# Engineering a nanobody against a Legionellales peptidase domain

The target was the peptidase S24/S26A/S26B/S26C domain-containing protein from a Legionellales bacterium.

Target sequence: MSDSVNEVPFLALIGNSTVNSAIEYVETSVDVSDNAFAVKAENDAFEPVISKDCTLIVEPNAELKEQSFAVIEHGGKQGIYFVKQNDAQEYIVTSNFVDNQYSKLMDESTIKGMVVQVKRLLDQ

Starting nanobody, numbered sequentially along the chain: QVQLVESGGGSVQAGGSLRLSCAASGSTSLILLSGWFRQAPGKEREGVAALVTLSGNTYYANSVKGRFTVSLDNAKNTVYLQMNSLKPEDTALYYCAASHYDDDGFLEPEQYDYWGQGTQVTVSA

Predicted structure:
Amino acid sequence: MSDSVNEVPFLALIGNSTVNSAIEYVETSVDVSDNAFAVKAENDAFEPVISKDCTLIVEPNAELKEQSFAVIEHGGKQGIYFVKQNDAQEYIVTSNFVDNQYSKLMDESTIKGMVVQVKRLLDQ
Amino acid sequence: QVQLVESGGGSVQAGGSLRLSCAASGSTSLILLSGWFRQAPGKEREGVAALVTLSGNTYYANSVKGRFTVSLDNAKNTVYLQMNSLKPEDTALYYCAASHYDDDGFLEPEQYDYWGQGTQVTVSA
Repeated sequence: MSDSVNEVPFLALIGNSTVNSAIEYVETSVDVSDNAFAVKAENDAFEPVISKDCTLIVEPNAELKEQSFAVIEHGGKQGIYFVKQNDAQEYIVTSNFVDNQYSKLMDESTIKGMVVQVKRLLDQ
Repeated sequence: QVQLVESGGGSVQAGGSLRLSCAASGSTSLILLSGWFRQAPGKEREGVAALVTLSGNTYYANSVKGRFTVSLDNAKNTVYLQMNSLKPEDTALYYCAASHYDDDGFLEPEQYDYWGQGTQVTVSA
């Protein structure tokens, strides 16, 4: 069992956060860097894996990998995406599990981090 | 729904090794937590090993650290438990378990939504 317990700050997805009076933290026992942060899932796009109001622990230093979720910024807005590789080993992403429409990851997009934990139970 | 089927159990002498397999089918692409549990007669089910899919972190009960290794083969949707240097006290019914969520407490049975039927491991002196 890992003995480390980290605290990571909650961040709103960029584009809708203009005022912040206090930084909230969440604990995690997975390994994360000092730059890790938490975001709240604001919809049910990825049910049943990510329910609305789940807490996602995001690691900026993690390498992009398939079968994982990433926070990706494009055009100054951030969103949660599921990442796969196509047959040509290119990364493709979708914003939901409903229509499952995948697009190639655009060169001008910025990966803010990979989701390393999905917490259903925030209250500790 | 996820279905889990364990295999690889059996009888061995103390000091021996076994590898348990847990084949998952159904909605397996989004399993974020995999675990192995065991229950000896007259005892409570206890966590043995766990693997957090997204981080790659592994966790072990103190009684098995250094002897057991959990691993995942994504291509086969199969989780393994390599058990080395087996002792009579390792005798138990071993269950694999899985969850779509990887909340903290990775060796706690309450974290797991899906369970296999178990495979018997018997270690003789």

All structures and effects on binding were computed predictions, not measurements.

## CDR3 and the target's strand around Val118

The first candidate changed binder aspartate 103 to tyrosine and aspartate 104 to serine. The aspartates had formed salt bridges with target Arg120 and Lys119, respectively, and hydrogen bonds to the target's backbone. The likely effect, as modelled, was weaker binding, so the starting design remained the running best. No reliable binding pose emerged, possibly because this polar network was disrupted.

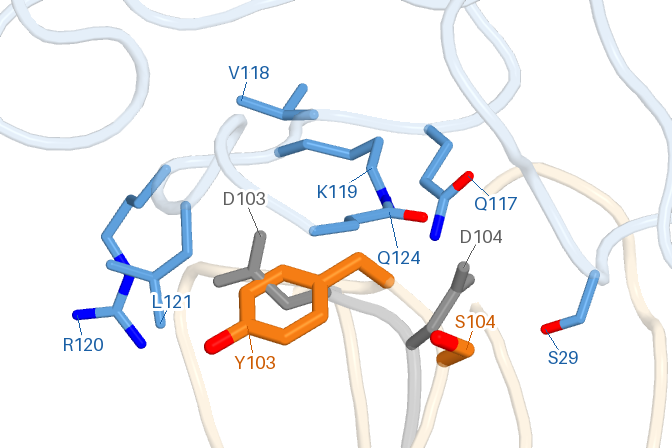
Aspartate 103 to tyrosine and aspartate 104 to serine, overlaid on the earlier pose near target Lys119 and Arg120, with old side chains gray, new ones orange and target residues blue. Here and below, any dashes link polar atoms that lie close in one sampled model; the discussion ignores those that don't recur across predictions.

The next candidate changed serine 34 to threonine and aspartate 102 to serine. Ser34, in CDR1, had no steady target contact, while Asp102 lay against target Gln117 and made backbone hydrogen bonds with it and Val118. The model estimated that the pair greatly boosted binding, and it became the running best. Ser102 kept those bonds, and binder Leu30 and Ser55 gained contact with target Pro48 and Val116, respectively. A smaller, neutral residue may have fitted the strand better, although neither substitution was tested alone.

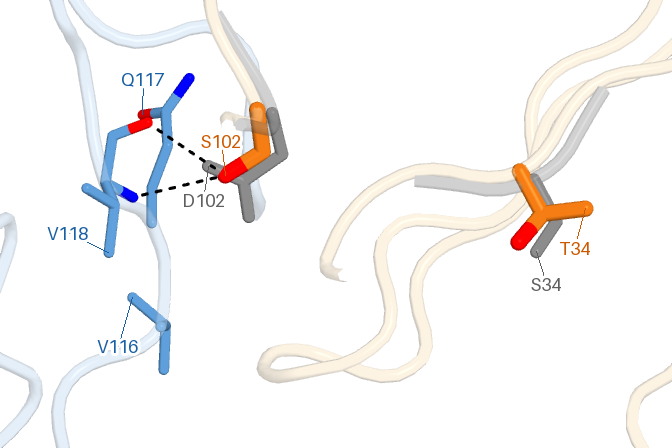
Aspartate 102 to serine and serine 34 to threonine, with target Val116, Gln117 and Val118.

Serine 102 to tryptophan was then paired with aspartate 103 to threonine, replacing residues bonded to target Gln117, Val118 and Arg120. The predicted result was much poorer binding than the running best. The nanobody could not be placed confidently, perhaps because a bulky indole kept the backbones apart.

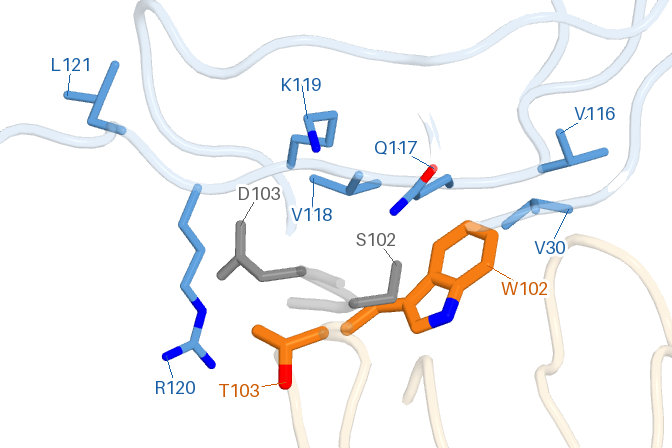
Serine 102 to tryptophan and aspartate 103 to threonine, beside target Val116 through Leu121.

## CDR2, the Val116 patch and the flanking loops

In CDR2, a candidate changed leucine 54 to phenylalanine and serine 55 to glycine. Both residues had touched target Val116; Leu54 also met Ser68 and Val115 and made a backbone hydrogen bond to Lys65. In this mutant, predicted binding was greatly diminished. Phe54 reached target Phe69 and Val118 but lost Lys65 and Val115, Gly55 only grazed the surface, and binder Asn57 lost its hydrogen bonds to target Asp31. The larger ring or the more flexible backbone may have shifted the loop.

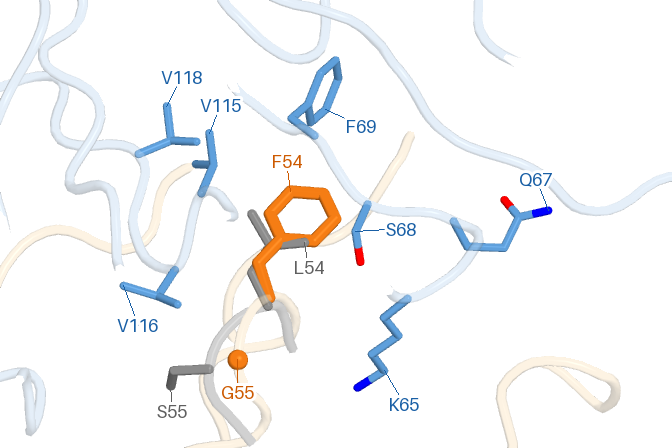
Leucine 54 to phenylalanine and serine 55 to glycine, near target Ser68, Phe69 and Val116.

Another candidate changed serine 55 to arginine and aspartate 103 to phenylalanine, at the contacts with target Val116 and with Lys119 and Arg120. The expected effect was far weaker binding. No dependable pose was found, though crowding by either larger side chain was plausible.

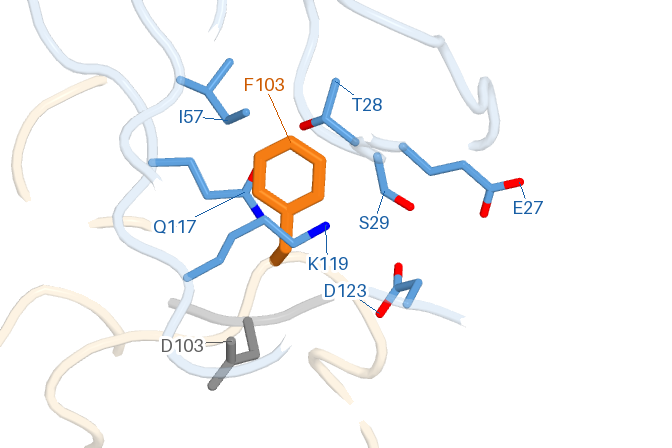
Aspartate 103 to phenylalanine, overlaid on the earlier pose, with target Gln117, Lys119 and Asp123.

Leucine 30 to phenylalanine came with aspartate 104 to histidine. Leu30, in CDR1, had rested on target Pro48, Val49 and Phe97, while Asp104 bonded to Ser29, Gln117 and Lys119. The model estimated that binding fell sharply, and it gave no trustworthy pose. Histidine would not be expected to sustain the salt bridge to Lys119, but the ring at position 30 may also have contributed.

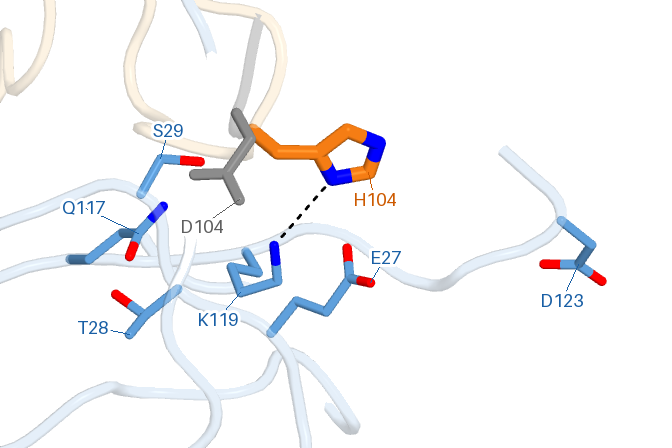
Aspartate 104 to histidine, near target Ser29, Gln117 and Lys119.

Next came leucine 54 to isoleucine and asparagine 57 to alanine. Leu54 had contacted target Lys65, Ser68, Val115 and Val116, and Asn57 had hydrogen-bonded to Asp31. The computed verdict was much poorer binding. Ile54 retained only the valines, Ala57 made no lasting contact, and the salt bridge from binder Asp113 to target Arg120 disappeared. Removing the amide, or moving the branch closer to the backbone at position 54, probably loosened the fit.

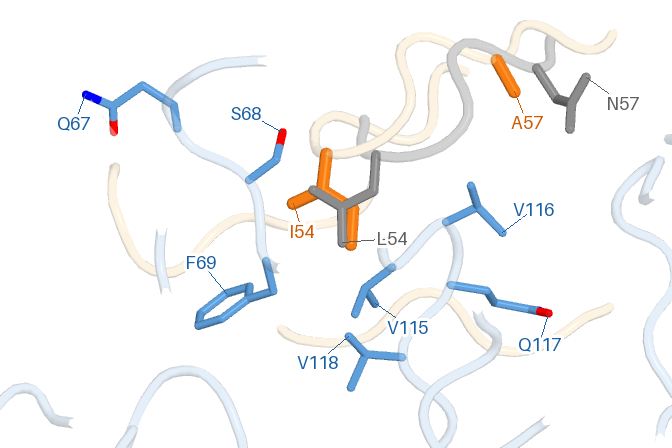
Leucine 54 to isoleucine and asparagine 57 to alanine, with target Ser68, Val115 and Val116.

Threonine 53 to leucine was combined with serine 55 to glycine. Thr53 had only brushed target Lys65, and Ser55 lay against Val116. This mutant had diminished predicted binding. Leu53 found no steady partner and Gly55 made only faint contact. Binder Leu54 gained target Phe69 but lost its bond to Lys65, and binder Asn57 lost its bond to the Asp31 backbone, again suggesting a displaced loop.

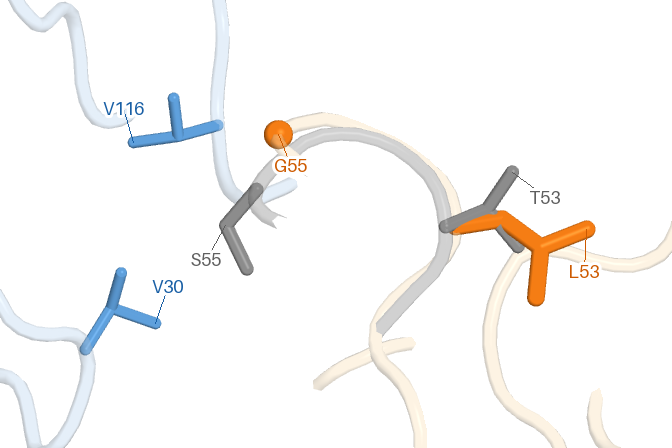
Threonine 53 to leucine and serine 55 to glycine, with target Val30 and Val116.

The following candidate changed serine 55 to aspartate, beside target Val116, and tyrosine 59 to threonine, where the tyrosine had hydrogen-bonded to the backbone of target Ser29. Binding was predicted to become far weaker. No convincing pose emerged; a charge beside valine may have been costly, and threonine was probably too short to reach Ser29.

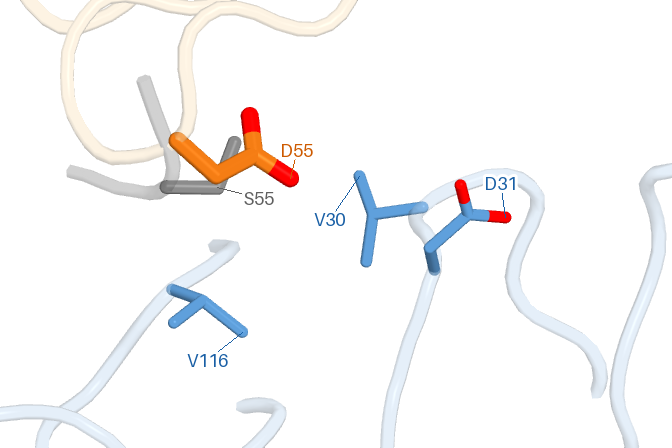
Serine 55 to aspartate, near target Val30, Asp31 and Val116.

Tyrosine 59 to asparagine and aspartate 104 to glycine both altered residues bonded to the backbone of target Ser29, with Asp104 also engaging Gln117 and Lys119. The model estimated a large loss of binding. It could not settle on a pose, plausibly because the shortened residues no longer spanned these gaps.

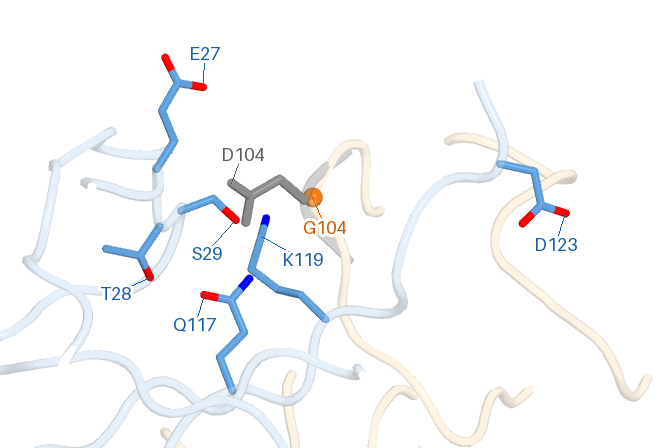
Aspartate 104 to glycine, with target Ser29, Gln117 and Lys119.

Leucine 54 to aspartate was tried with serine 99 to aspartate. Leu54 had covered target Val115 and Val116, whereas Ser99, in CDR3, scarcely reached Arg120. The prediction came down to much poorer binding. The pose was uncertain, but placing a carboxylate on a hydrophobic patch was a likely penalty.

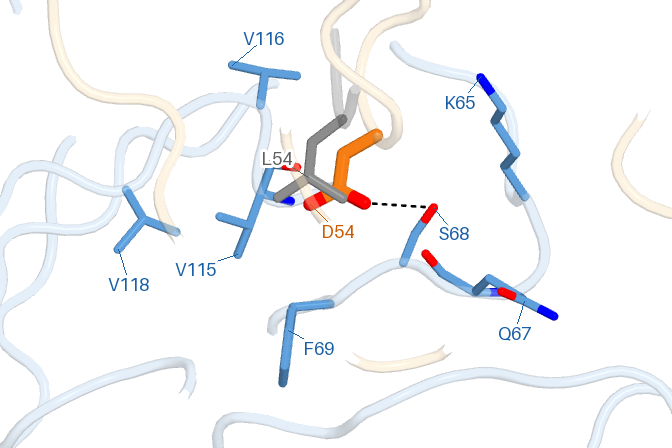
Leucine 54 to aspartate, near target Phe69, Val115 and Val116.

Serine 55 to phenylalanine was tested alone, at the contact with target Val116. The mutant's computed binding was greatly diminished, with no reliable pose. This suggested that the site had little room for a large side chain, even a hydrophobic one.

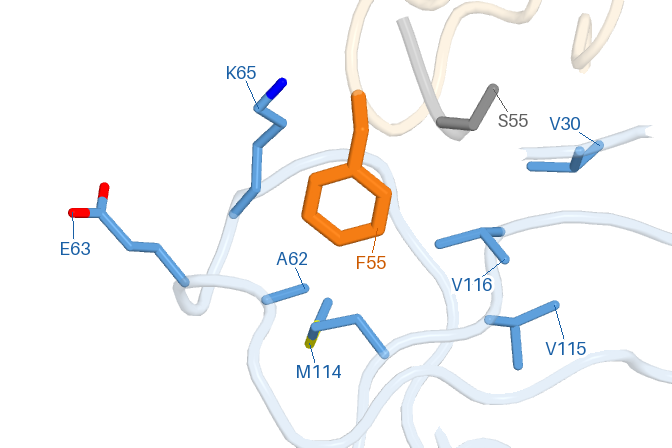
Serine 55 to phenylalanine, with target Val30, Lys65 and Val116.

## CDR1, CDR3 and the interface periphery

A further candidate changed binder threonine 28 to serine in CDR1 and glutamate 108 to arginine in CDR3. Neither residue had touched the target steadily. The model estimated that the pair boosted binding, and both substitutions joined the running best. The new residues also lacked steady contacts, while binder Leu30 left target Pro48 and gained Phe69 and Phe82. The contacts did not explain how either substitution helped.

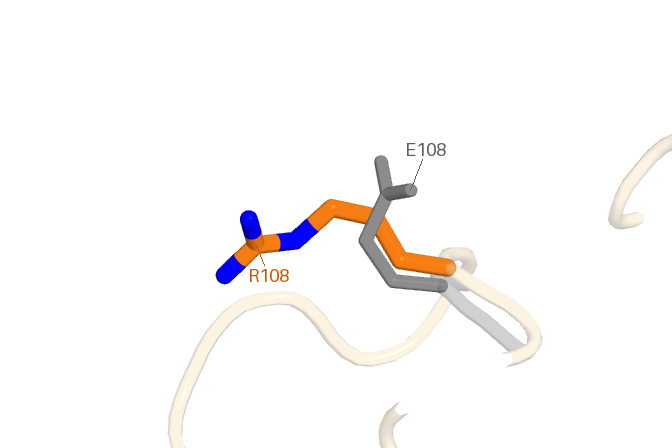
Glutamate 108 to arginine, with no target residue close enough to be drawn.

Leucine 30 to aspartate was then paired with leucine 107 to threonine. Leu30 now lay against target Val49, Phe69 and Phe82, while Leu107 had no steady target partner. The predicted result was far poorer binding. No credible pose remained, probably because this nonpolar surface could not compensate for stripping water from aspartate.

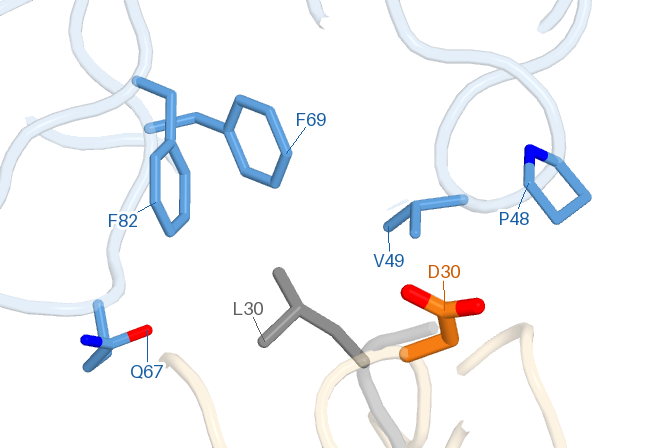
Leucine 30 to aspartate, near target Val49, Phe69 and Phe82.

Serine 102 to tyrosine came with phenylalanine 106 to asparagine. Ser102 had bonded to target Gln117 and Val118, and Phe106 had leaned on target Val30. Modelled binding of this mutant was greatly diminished. Its placement was unresolved; bulk against the strand or loss of the hydrophobic contact could have been responsible.

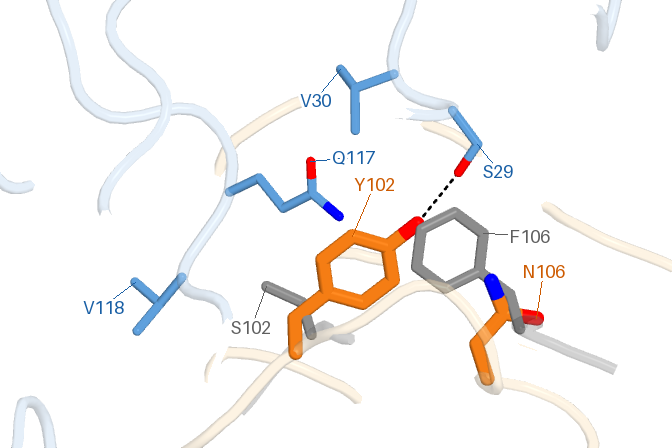
Serine 102 to tyrosine and phenylalanine 106 to asparagine, with target Val30, Gln117 and Val118.

Aspartate 103 to asparagine altered a residue that touched target Lys119 and held Arg120 through a salt bridge and a hydrogen bond to its backbone. The expected effect was stronger binding, and the candidate became the running best. Asn103 gave up the salt bridge but kept the Lys119 contact and the hydrogen bond, while binder Ser55 gained a backbone hydrogen bond with target Val116. Size and hydrogen bonding apparently mattered more here than charge.

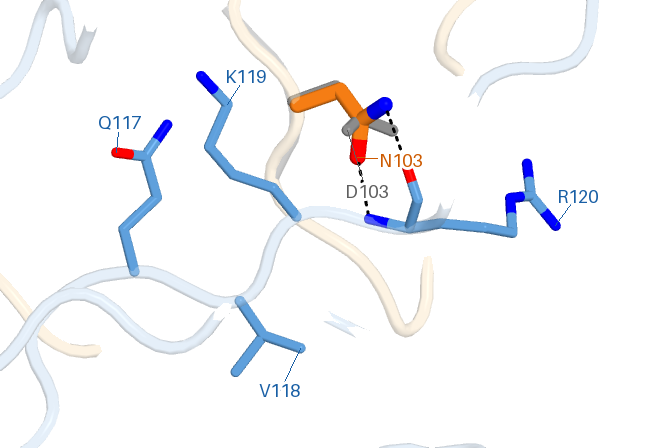
Aspartate 103 to asparagine, beside target Gln117 through Arg120.

## The interface as a whole

The best design, predicted to bind far better than the start, carried threonine 28 to serine, serine 34 to threonine, aspartate 102 to serine, aspartate 103 to asparagine and glutamate 108 to arginine.

Final sequence: QVQLVESGGGSVQAGGSLRLSCAASGSSSLILLTGWFRQAPGKEREGVAALVTLSGNTYYANSVKGRFTVSLDNAKNTVYLQMNSLKPEDTALYYCAASHYSNDGFLRPEQYDYWGQGTQVTVSA

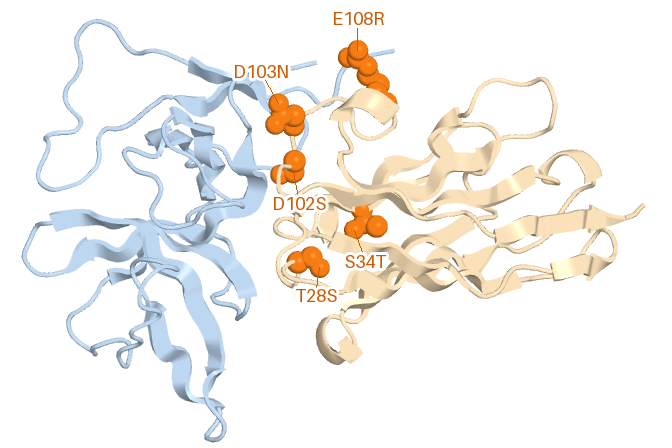
The final complex, with the target pale blue, the binder pale orange and side chains that differ from the start as orange spheres.

The predictions favored a CDR3 that followed target Gln117 through Arg120 with compact polar residues: serine at 102, asparagine at 103 and aspartate at 104, the last paired with target Lys119. Binder Tyr101 and Leu32, never varied, covered target Val49 and Val118.

Elsewhere, they favored binder Leu30 against target Val49 and nearby phenylalanines, Leu54 and a small Ser55 against the Val116 patch, and Phe106 against Val30. Binder Asn57 and Tyr59 supplied hydrogen bonds to target Asp31 and Ser29.

They disfavored bulky residues at binder positions 55, 102 and 103, glycine or aspartate at 55, charge or aromatic rings at 30 and 54, and loss of the polar contacts at 57, 59 and 104. Most of these preferences were inferred from paired substitutions; only phenylalanine at 55 and asparagine at 103 were tested alone.